# Shaping an antibody interface against YajC

The target is the preprotein translocase subunit YajC from Verrucomicrobiae: MKTLQLILLVTAITLSAHADTLTPVKDSTQAAMLETQSGKQVELMLKSGQSIGGKVTFVGDNIVHLAALTGKEMYEATVSISDISAVVVRTAK

The starting binder is an antibody Fv: VH: EVKLQESGPSLVKPSQTLSLTCSVTGDSVSYGVWSWIRQFPGNRLEYMGFVARSDFTNYNPSLKSRISITRDTSKNQYYLDLNSVTTEDTAVYYCANLANFYWGQGTTVTVSS VL: DIELTQSPATLSVTPGNSVSISCRASQSLLSFTGVQSFFWYQQKSHESPRLLIKYASFLQSGIPSRFSGSGSGTDFTLSINSVETEDLAVYFCQQDEDDPWTFGGGTKLEIK

In silico complex, binder last:
């Protein structure tokens, strides 16, 4: 009953509020997490201590492209994936 | 210059699978977000879904049991398959890259006996 | 789904006059990063949609300056100052704040 309710709850959440949630598995990479956020606004915390917000428009092998940057809506950036310390998203709900 | 061009049948019978192709020139379907959007009689637009890098897909929940969006990077094409169509699936179908605001010209598909 | 309600459904205007088109969202379209996830499109007869305004207020390159967008959160307006005969079209709002992405029902602009 507990496991079945949990499975149903997770399934319902993924059906109604998917794509805003990070769901890593054991060997997940930042690139894989960024792919799930394609077309969505994220905030990237960089190893430098700076952060950059924008919409994920392209995920390459080594870079991610952001459009609609925070405070710079008409600007784009490429970010080295190896320089990302955290990917921040809005939780589904 | 990026161009998206839809192709496929203009008439499909009810209960069959609607299959469309988007041919892309000037950009690569290997990266980025590649969408299908349809426009019903009466102008209503419906976002159907996309395919992206590593074949990650995102589908409109209203279609998720019937829709498949795939790509062929060697041909630089991506595809729509919509199963079990009814007359309510009659629409103009657009391929699009909404992140870069590119739209195909659209192809009209009629579902009728 | 985030519902977008456009009003009016149809406008008739004499060239040279100005019009406004409203779009109301069922939920805020302000992203957590501070971006308005809202767009305006124009669709002329037998054409695909053409982007006019991105992120609520930013005019797309190549679009005449008589078009402008304003609003935030749930209430957005497209303004056309000094309408020209070439502006005959259906106008759509669109959001990409939440899945699935949705469009407004359209506003048909007719020229008298």
């Amino acid at each position: 009953m507990k496991t079945l309710q949990l499975i149903l709850l997770v399934t319902a959440i993924t059906l109604s509020a998917h794509a805003d949630t990070l769901t890593p598995v054991k060997d997940s990479t930042q690139a894989a997490m960024l792919e799930t956020q394609s077309g969505k606004q994220v905030e990237l915390m960089l190893k430098s201590g700076q952060s950059i917000g924008g919409k994920v428009t392209f995920v390459g092998d080594n870079i991610v492209h952001l459009a609609a940057l925070t405070g710079k809506e008409m600007y784009e950036a490429t970010v080295s994936i190896s320089d990302i310390s955290a990917v921040v998203v809005r939780t589904a709900k | 210059e990026v161009k998206l061009q839809e192709s496929g049948p203009s008439l499909v019978k009810p209960s069959q699978t609607l299959s469309l192709t988007c041919s892309v020139t000037g950009d690569s379907v290997s990266y980025g977000v590649w969408s299908w959007i349809r426009q019903f009689p009466g102008n209503r637009l419906e976002y159907m879904g996309f395919v992206a890098r590593s074949d990650f897909t995102n589908y409109n929940p209203s279609l998720k049991s019937r829709i498949s969006i795939t790509r062929d990077t060697s041909k630089n094409q991506y595809y729509l398959d919509l199963n079990s169509v009814t007359t309510e699936d009659t629409a103009v179908y657009y391929c699009a890259n909404l992140a870069n605001f590119y739209w195909g010209q659209g192809t009209t598909v009629t579902v009728s006996s | 789904d985030i519902e977008l309600t456009q009003s009016p459904a149809t406008l008739s205007v004499t060239p040279g006059n100005s019009v406004s088109i409203s779009c109301r969202a069922s939920q805020s379209l302000l992203s957590f990063t501070g971006v308005q996830s809202f767009f305006w499109y124009q669709q002329k007869s037998h054409e695909s949609p053409r982007l006019l305004i991105k992120y609520a207020s930013f005019l797309q390159s190549g679009i005449p300056s008589r078009f402008s967008g304003s609003g935030s959160g749930t209430d957005f307006t497209l303004s056309i100052n000094s309408v020209e005969t070439e502006d005959l079209a259906v106008y759509f709002c669109q959001q990409d704040e939440d899945d699935p992405w949705t469009f407004g029902g359209g506003t048909k602009l007719e020229i008298k």

Binder residues carry HC or LC for the heavy or light chain, and unprefixed residues belong to the target. Numbering runs sequentially along each chain. Every structure and binding effect here is computed rather than measured.

The heavy chain meets YajC around Glu35 and the stretch from Thr57 to Asp61. The light chain covers Gln41, Ala68, Met74 and Val88, and sets acidic side chains against Lys40, Lys55 and Arg90. Each variant is made from the best design so far, called the template, and compared with it.

## The light chain around Arg90, Lys55 and Lys40

LC Phe32, in CDR-L1, lies against Gln41, Val42, Glu43, Val88, Val89 and Arg90. Would LC Phe32→Met outcompete the template? No, it is predicted to lose badly. No reliable bound structure emerges, but a flexible methionine may be a poor substitute for a broad, rigid ring.

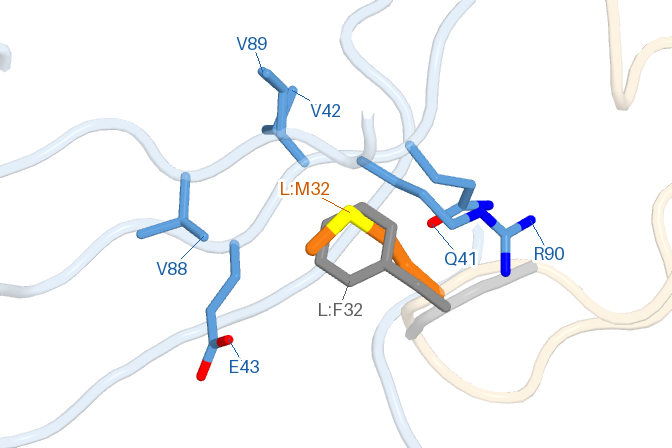
LC Phe32→Met beside Gln41, Val88 and Arg90, with the old side chain gray, the new one orange and target residues blue. Each close-up shows one of several predicted models, with close polar atoms joined by dashes; the text goes by what most predictions agree on, which may be fewer bonds.

LC Glu97, in CDR-L3, forms a salt bridge with Arg90. If LC Glu97→Leu were built, would it beat the template? Probably not; the predictions are about even. Leucine makes no lasting contact, so the bridge seems to contribute little.

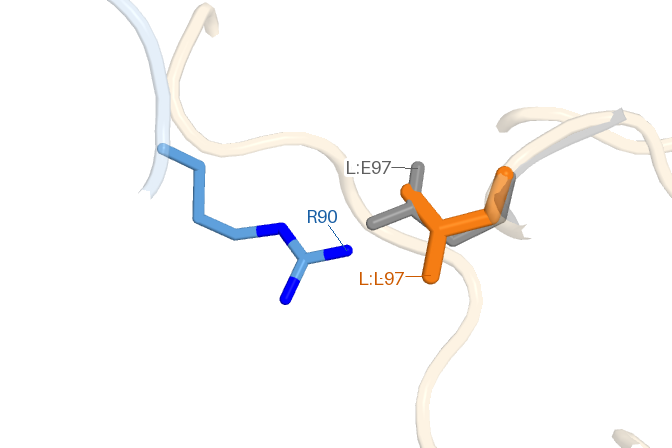
LC Glu97→Leu beside Arg90.

HC Tyr59, in CDR-H2, has no stable target contact, while LC Asp96, in CDR-L3, pairs with Lys55. What does HC Tyr59→Trp + LC Asp96→Asn do to predicted affinity? It falls sharply, and the binder cannot be placed with confidence. Losing the charge opposite Lys55 is a plausible cause, though either change could be responsible.

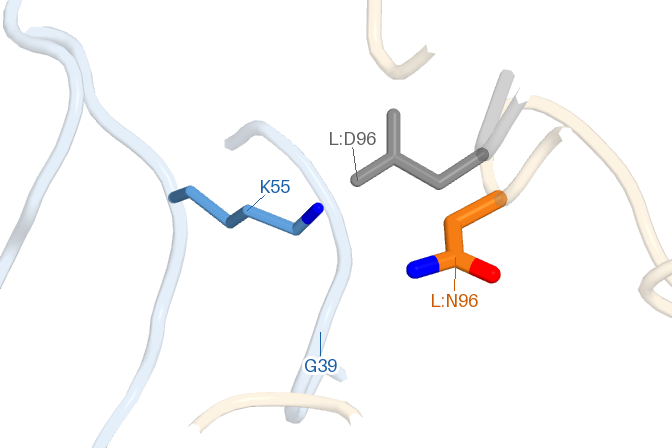
LC Asp96→Asn beside Gly39 and Lys55.

LC Asp99, also in CDR-L3, makes a salt bridge with Lys40. Would LC Asp99→Arg outcompete the template? Yes, it is predicted to, and it becomes the new template. Arginine rests against Lys40 and hydrogen-bonds to the backbone of Thr36 and Ser38, while HC Phe56 gains contact with Glu35. Reaching those backbone groups probably more than repays the lost bridge.

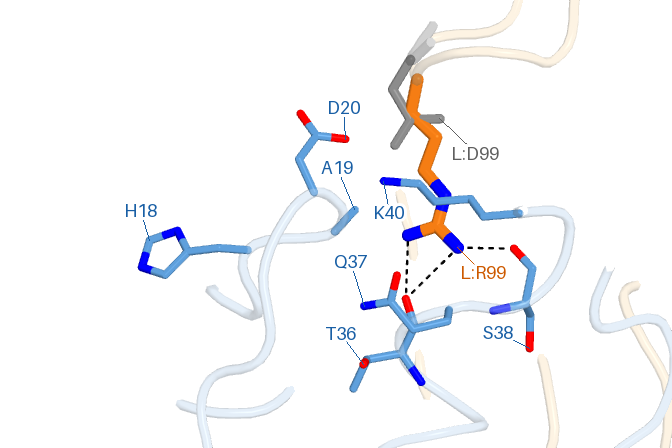
LC Asp99→Arg beside Asp20, Thr36, Ser38 and Lys40.

LC Glu97 still pairs with Arg90. If we made LC Glu97→Asp, would it bind better? Probably not; predicted binding is about level. The shorter acid keeps the bridge and adds a backbone hydrogen bond with Arg90, and LC Phe32 picks up contact with Gln41. As with leucine, the position appears tolerant.

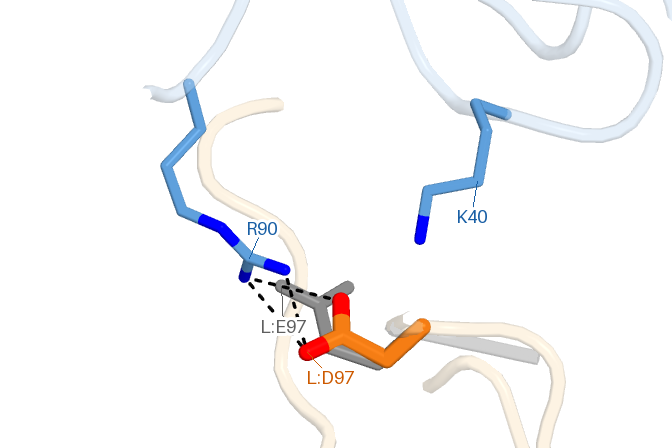
LC Glu97→Asp beside Lys40 and Arg90.

LC Asp96 bridges to Lys55, while LC Asp98 sits near the similarly charged Asp20. How does predicted affinity respond to LC Asp96→His + LC Asp98→Glu? It drops steeply, leaving no trustworthy model of the complex. Removing LC Asp96 again accompanies a large loss, which suggests its charge matters, but neither variant isolates it.

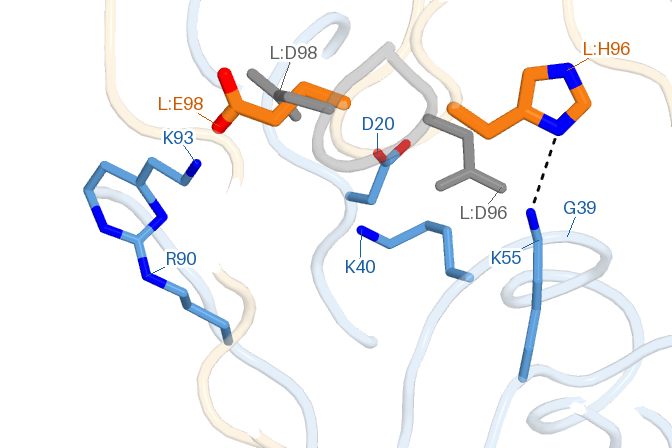
LC Asp96→His + LC Asp98→Glu near Asp20, Lys55 and Arg90.

## Along CDR-L1

LC Gln27 only grazes Lys93. Would LC Gln27→Glu outcompete the template? Plausibly not; they are evenly matched in the prediction. Glutamate settles against Lys93 and forms a salt bridge, which may only just offset the cost of drawing both charges away from water.

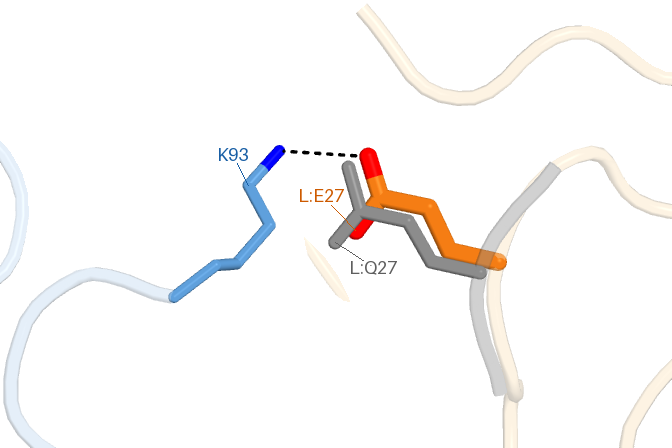
LC Gln27→Glu beside Lys93.

In this template, LC Phe32 covers Val42, Glu43 and Val88 through Arg90. Assuming LC Phe32→Ile were built, would it bind better? Probably not; it is predicted to fall short. Isoleucine touches Gln41 and keeps Val88 through Arg90, but gives up Val42 and Glu43. Nearby, LC Thr33 gains Gly53 and loses its backbone hydrogen bond with Thr70. Together with methionine, this suggests that hydrophobicity cannot replace the ring's shape.

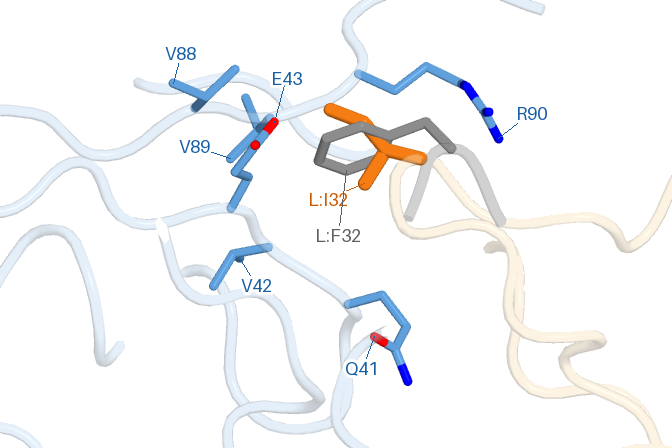
LC Phe32→Ile beside Val42, Glu43, Val88 and Val89.

LC Gly34 brushes Glu73, and LC Phe38 has no regular partner on the target. What happens to predicted affinity with LC Gly34→Asp + LC Phe38→Leu? It rises, and both changes join the template. Neither residue gains a contact, although LC Ser28 adds a backbone hydrogen bond with Lys93 and LC Lys54 leaves Met74. The loop may sit more favorably, but the contacts give no clear explanation, and neither change can take sole credit.

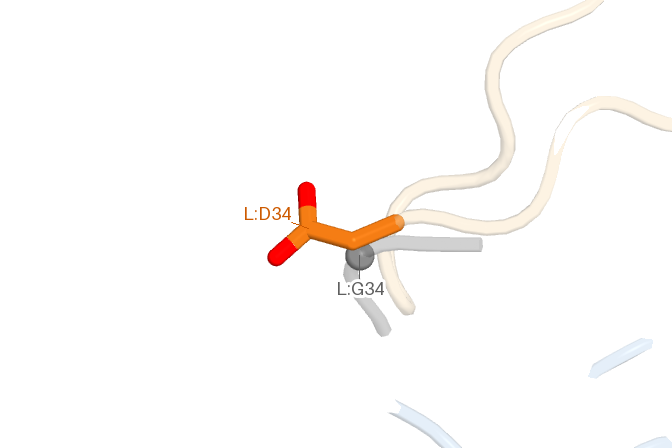
LC Gly34→Asp, with no target residue near enough to show.

## The light chain around Ser38, Gln41 and Ala68

LC Arg99 now touches Ala19 and Lys40 and bonds to the backbone of Thr36 and Ser38. Would LC Arg99→Thr outcompete the template? No, it is expected to lose by a wide margin. Threonine hardly reaches Lys40, and the links from LC Ser28 and LC Glu97 to Lys93 also break. It is probably too short to make arginine's hydrogen bonds.

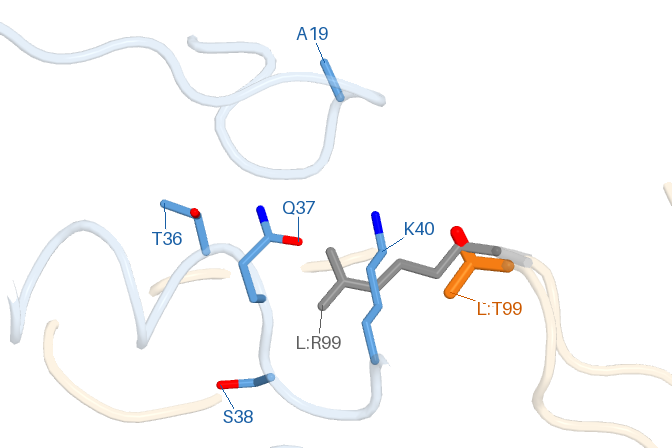
LC Arg99→Thr beside Thr36, Ser38 and Lys40.

LC Val35, in CDR-L1, nestles against Gln41, Ala68 and Glu73. If LC Val35→Asn were made, would it beat the template? Probably not; its predicted binding is far weaker. Asparagine hydrogen-bonds to Gln41 and the backbone of Ala68 but loses Glu73. Those bonds may not repay burying a polar amide where valine fitted.

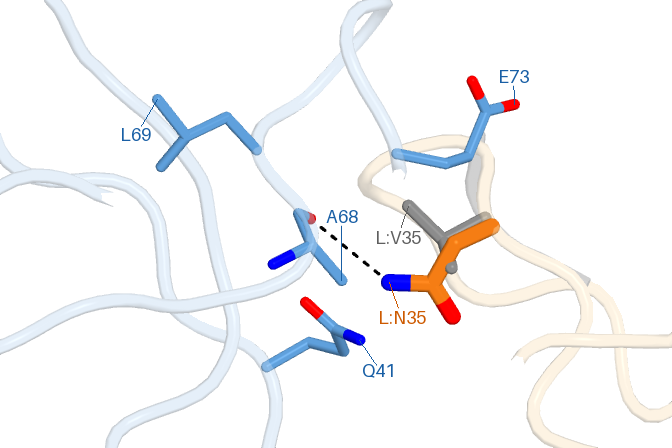
LC Val35→Asn beside Gln41, Ala68 and Glu73.

The template thus keeps LC Val35 against Gln41, Ala68 and Glu73, and LC Arg99 bonded to Thr36 and Ser38. Where does LC Val35→Thr + LC Arg99→Tyr take predicted affinity? Far down. Threonine hydrogen-bonds to Gln41 but loses valine's packing. Tyrosine keeps Ser38 and Lys40 but misses Thr36, and LC Tyr55 loses its hydrogen bond to Lys55. Either change, or both, could explain the drop.

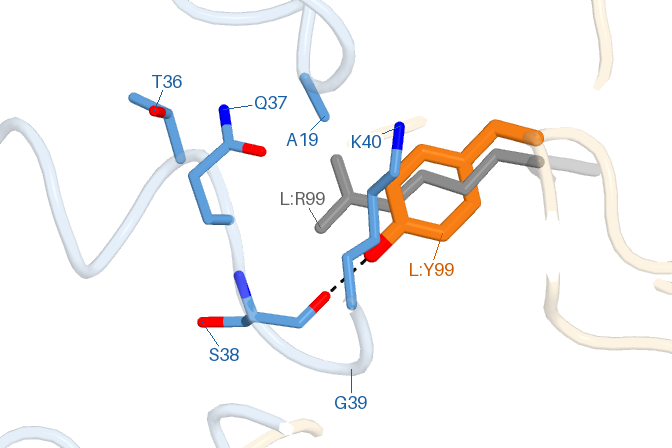
LC Arg99→Tyr beside Thr36, Ser38 and Lys40.

LC Phe32 spans the patch around Val42 and Val88, while LC Phe58, in CDR-L2, leans on Glu73 and Met74. Would LC Phe32→Ile + LC Phe58→Asp outcompete the template? No, it is predicted to trail far behind, with no dependable bound arrangement. Isoleucine alone is unfavorable in an earlier template, and swapping a ring for an acid beside Glu73 may add repulsion.

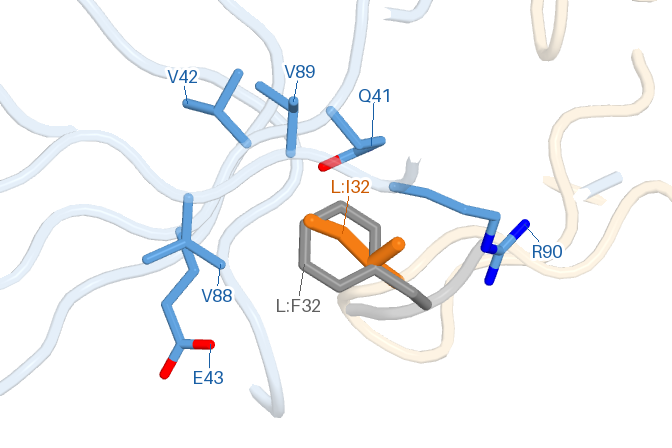
LC Phe32→Ile beside Gln41, Val42, Val88 and Arg90.

LC Val35 sits among Gln41, Ala68 and Glu73. Would LC Val35→Met, once built, bind better? Probably not; it falls far short in the prediction. Methionine touches the same residues, so the contacts do not explain the loss. Given the polar replacements too, the site may need both valine's compact shape and its nonpolar surface.

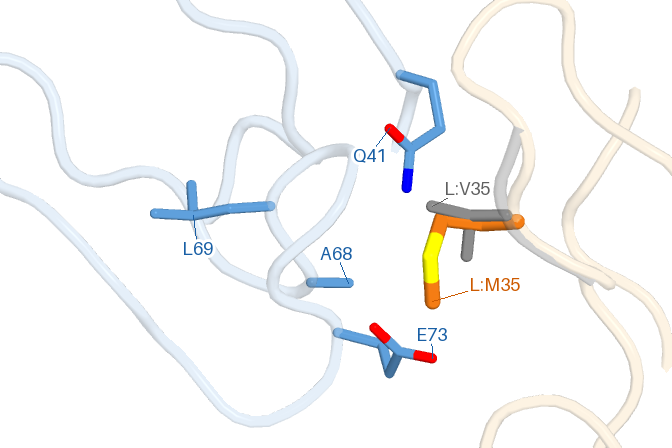
LC Val35→Met beside Gln41, Ala68 and Glu73.

LC Leu30, in CDR-L1, makes only glancing contact with Lys93. How does LC Leu30→Gly affect predicted affinity? It plunges. Glycine has no stable contact, and its neighbors shift: LC Ser28 loses Lys93, LC Ser31 loses Gln41 and LC Phe32 loses Glu43, though LC Thr33 gains packing against Thr70. Leucine probably braces a loop that glycine leaves too flexible.

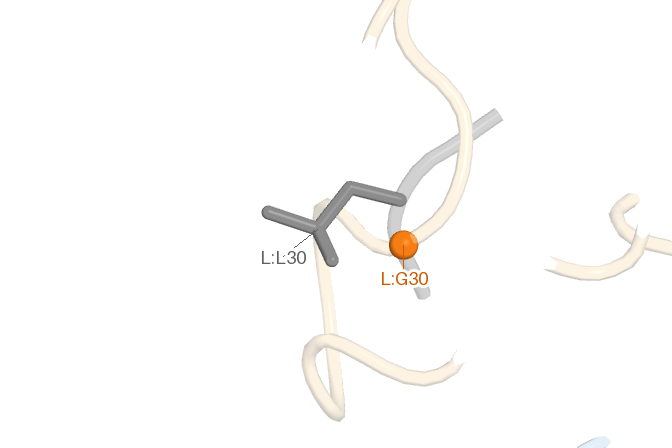
LC Leu30→Gly, with no target residue close enough to draw.

LC Arg99 reaches Ala19, Lys40 and the backbone of Thr36 and Ser38. Would LC Arg99→Asn outcompete the template? No, it is predicted to lose. Asparagine merely skims Lys40. It can donate hydrogen bonds, but apparently lacks the length to deliver them here.

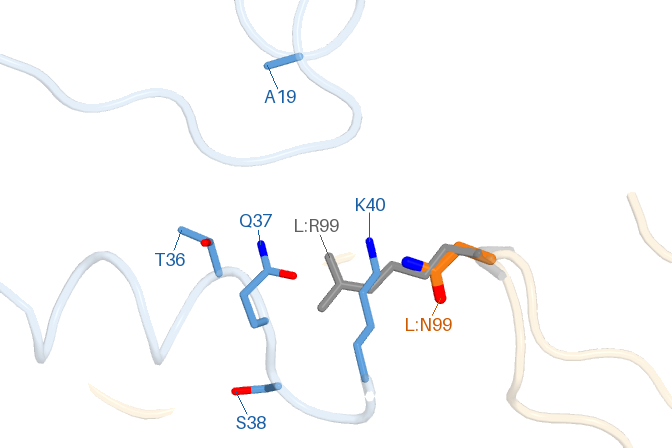
LC Arg99→Asn beside Thr36, Ser38 and Lys40.

## CDR-H3 and Thr57

HC Ala99 rests against Thr57. Assuming HC Ala99→Val were built, would it beat the template? Most likely yes, according to the prediction, and the change is kept. Valine still touches Thr57, and LC Lys54 regains Met74. The extra methyl groups probably fill the space more snugly.

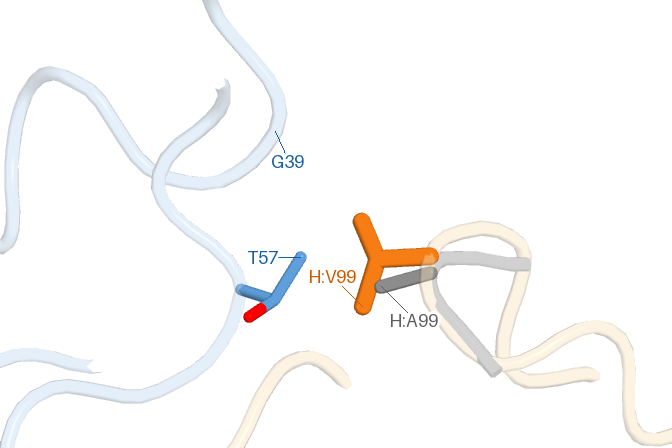
HC Ala99→Val beside Gly39 and Thr57.

## The whole interface

The best design carries HC Ala99→Val + LC Gly34→Asp + LC Phe38→Leu + LC Asp99→Arg. Its interface is modelled with confidence, and it is predicted to bind far better than the starting Fv.

Its sequence is: VH: EVKLQESGPSLVKPSQTLSLTCSVTGDSVSYGVWSWIRQFPGNRLEYMGFVARSDFTNYNPSLKSRISITRDTSKNQYYLDLNSVTTEDTAVYYCANLVNFYWGQGTTVTVSS VL: DIELTQSPATLSVTPGNSVSISCRASQSLLSFTDVQSLFWYQQKSHESPRLLIKYASFLQSGIPSRFSGSGSGTDFTLSINSVETEDLAVYFCQQDEDRPWTFGGGTKLEIK

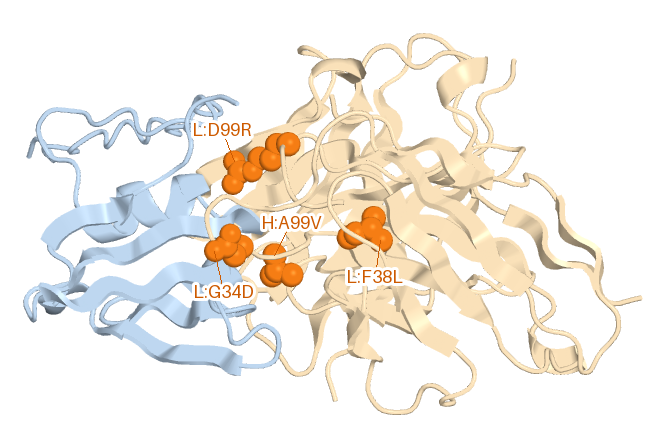
The final complex, with YajC pale blue, the binder pale orange and side chains that differ from the start as orange spheres.

Against this target, the predictions favor an aromatic ring at LC 32 over Val42 and Val88, a compact nonpolar valine at LC 35, and a long hydrogen-bond donor, arginine, at LC 99 to reach the backbone of Thr36 and Ser38. They prefer valine to alanine at HC 99. They also favor keeping LC Leu30 and taking LC Asp34 and LC Leu38 together, perhaps to shape CDR-L1. LC Asp96 and LC Phe58 look worth preserving, although that evidence comes only from combined changes.

Salt bridges from LC 27 or LC 97 make little predicted difference. The changes to avoid are removing the ring at LC 32, putting a polar or longer side chain at LC 35, shortening LC Arg99 and placing glycine at LC 30.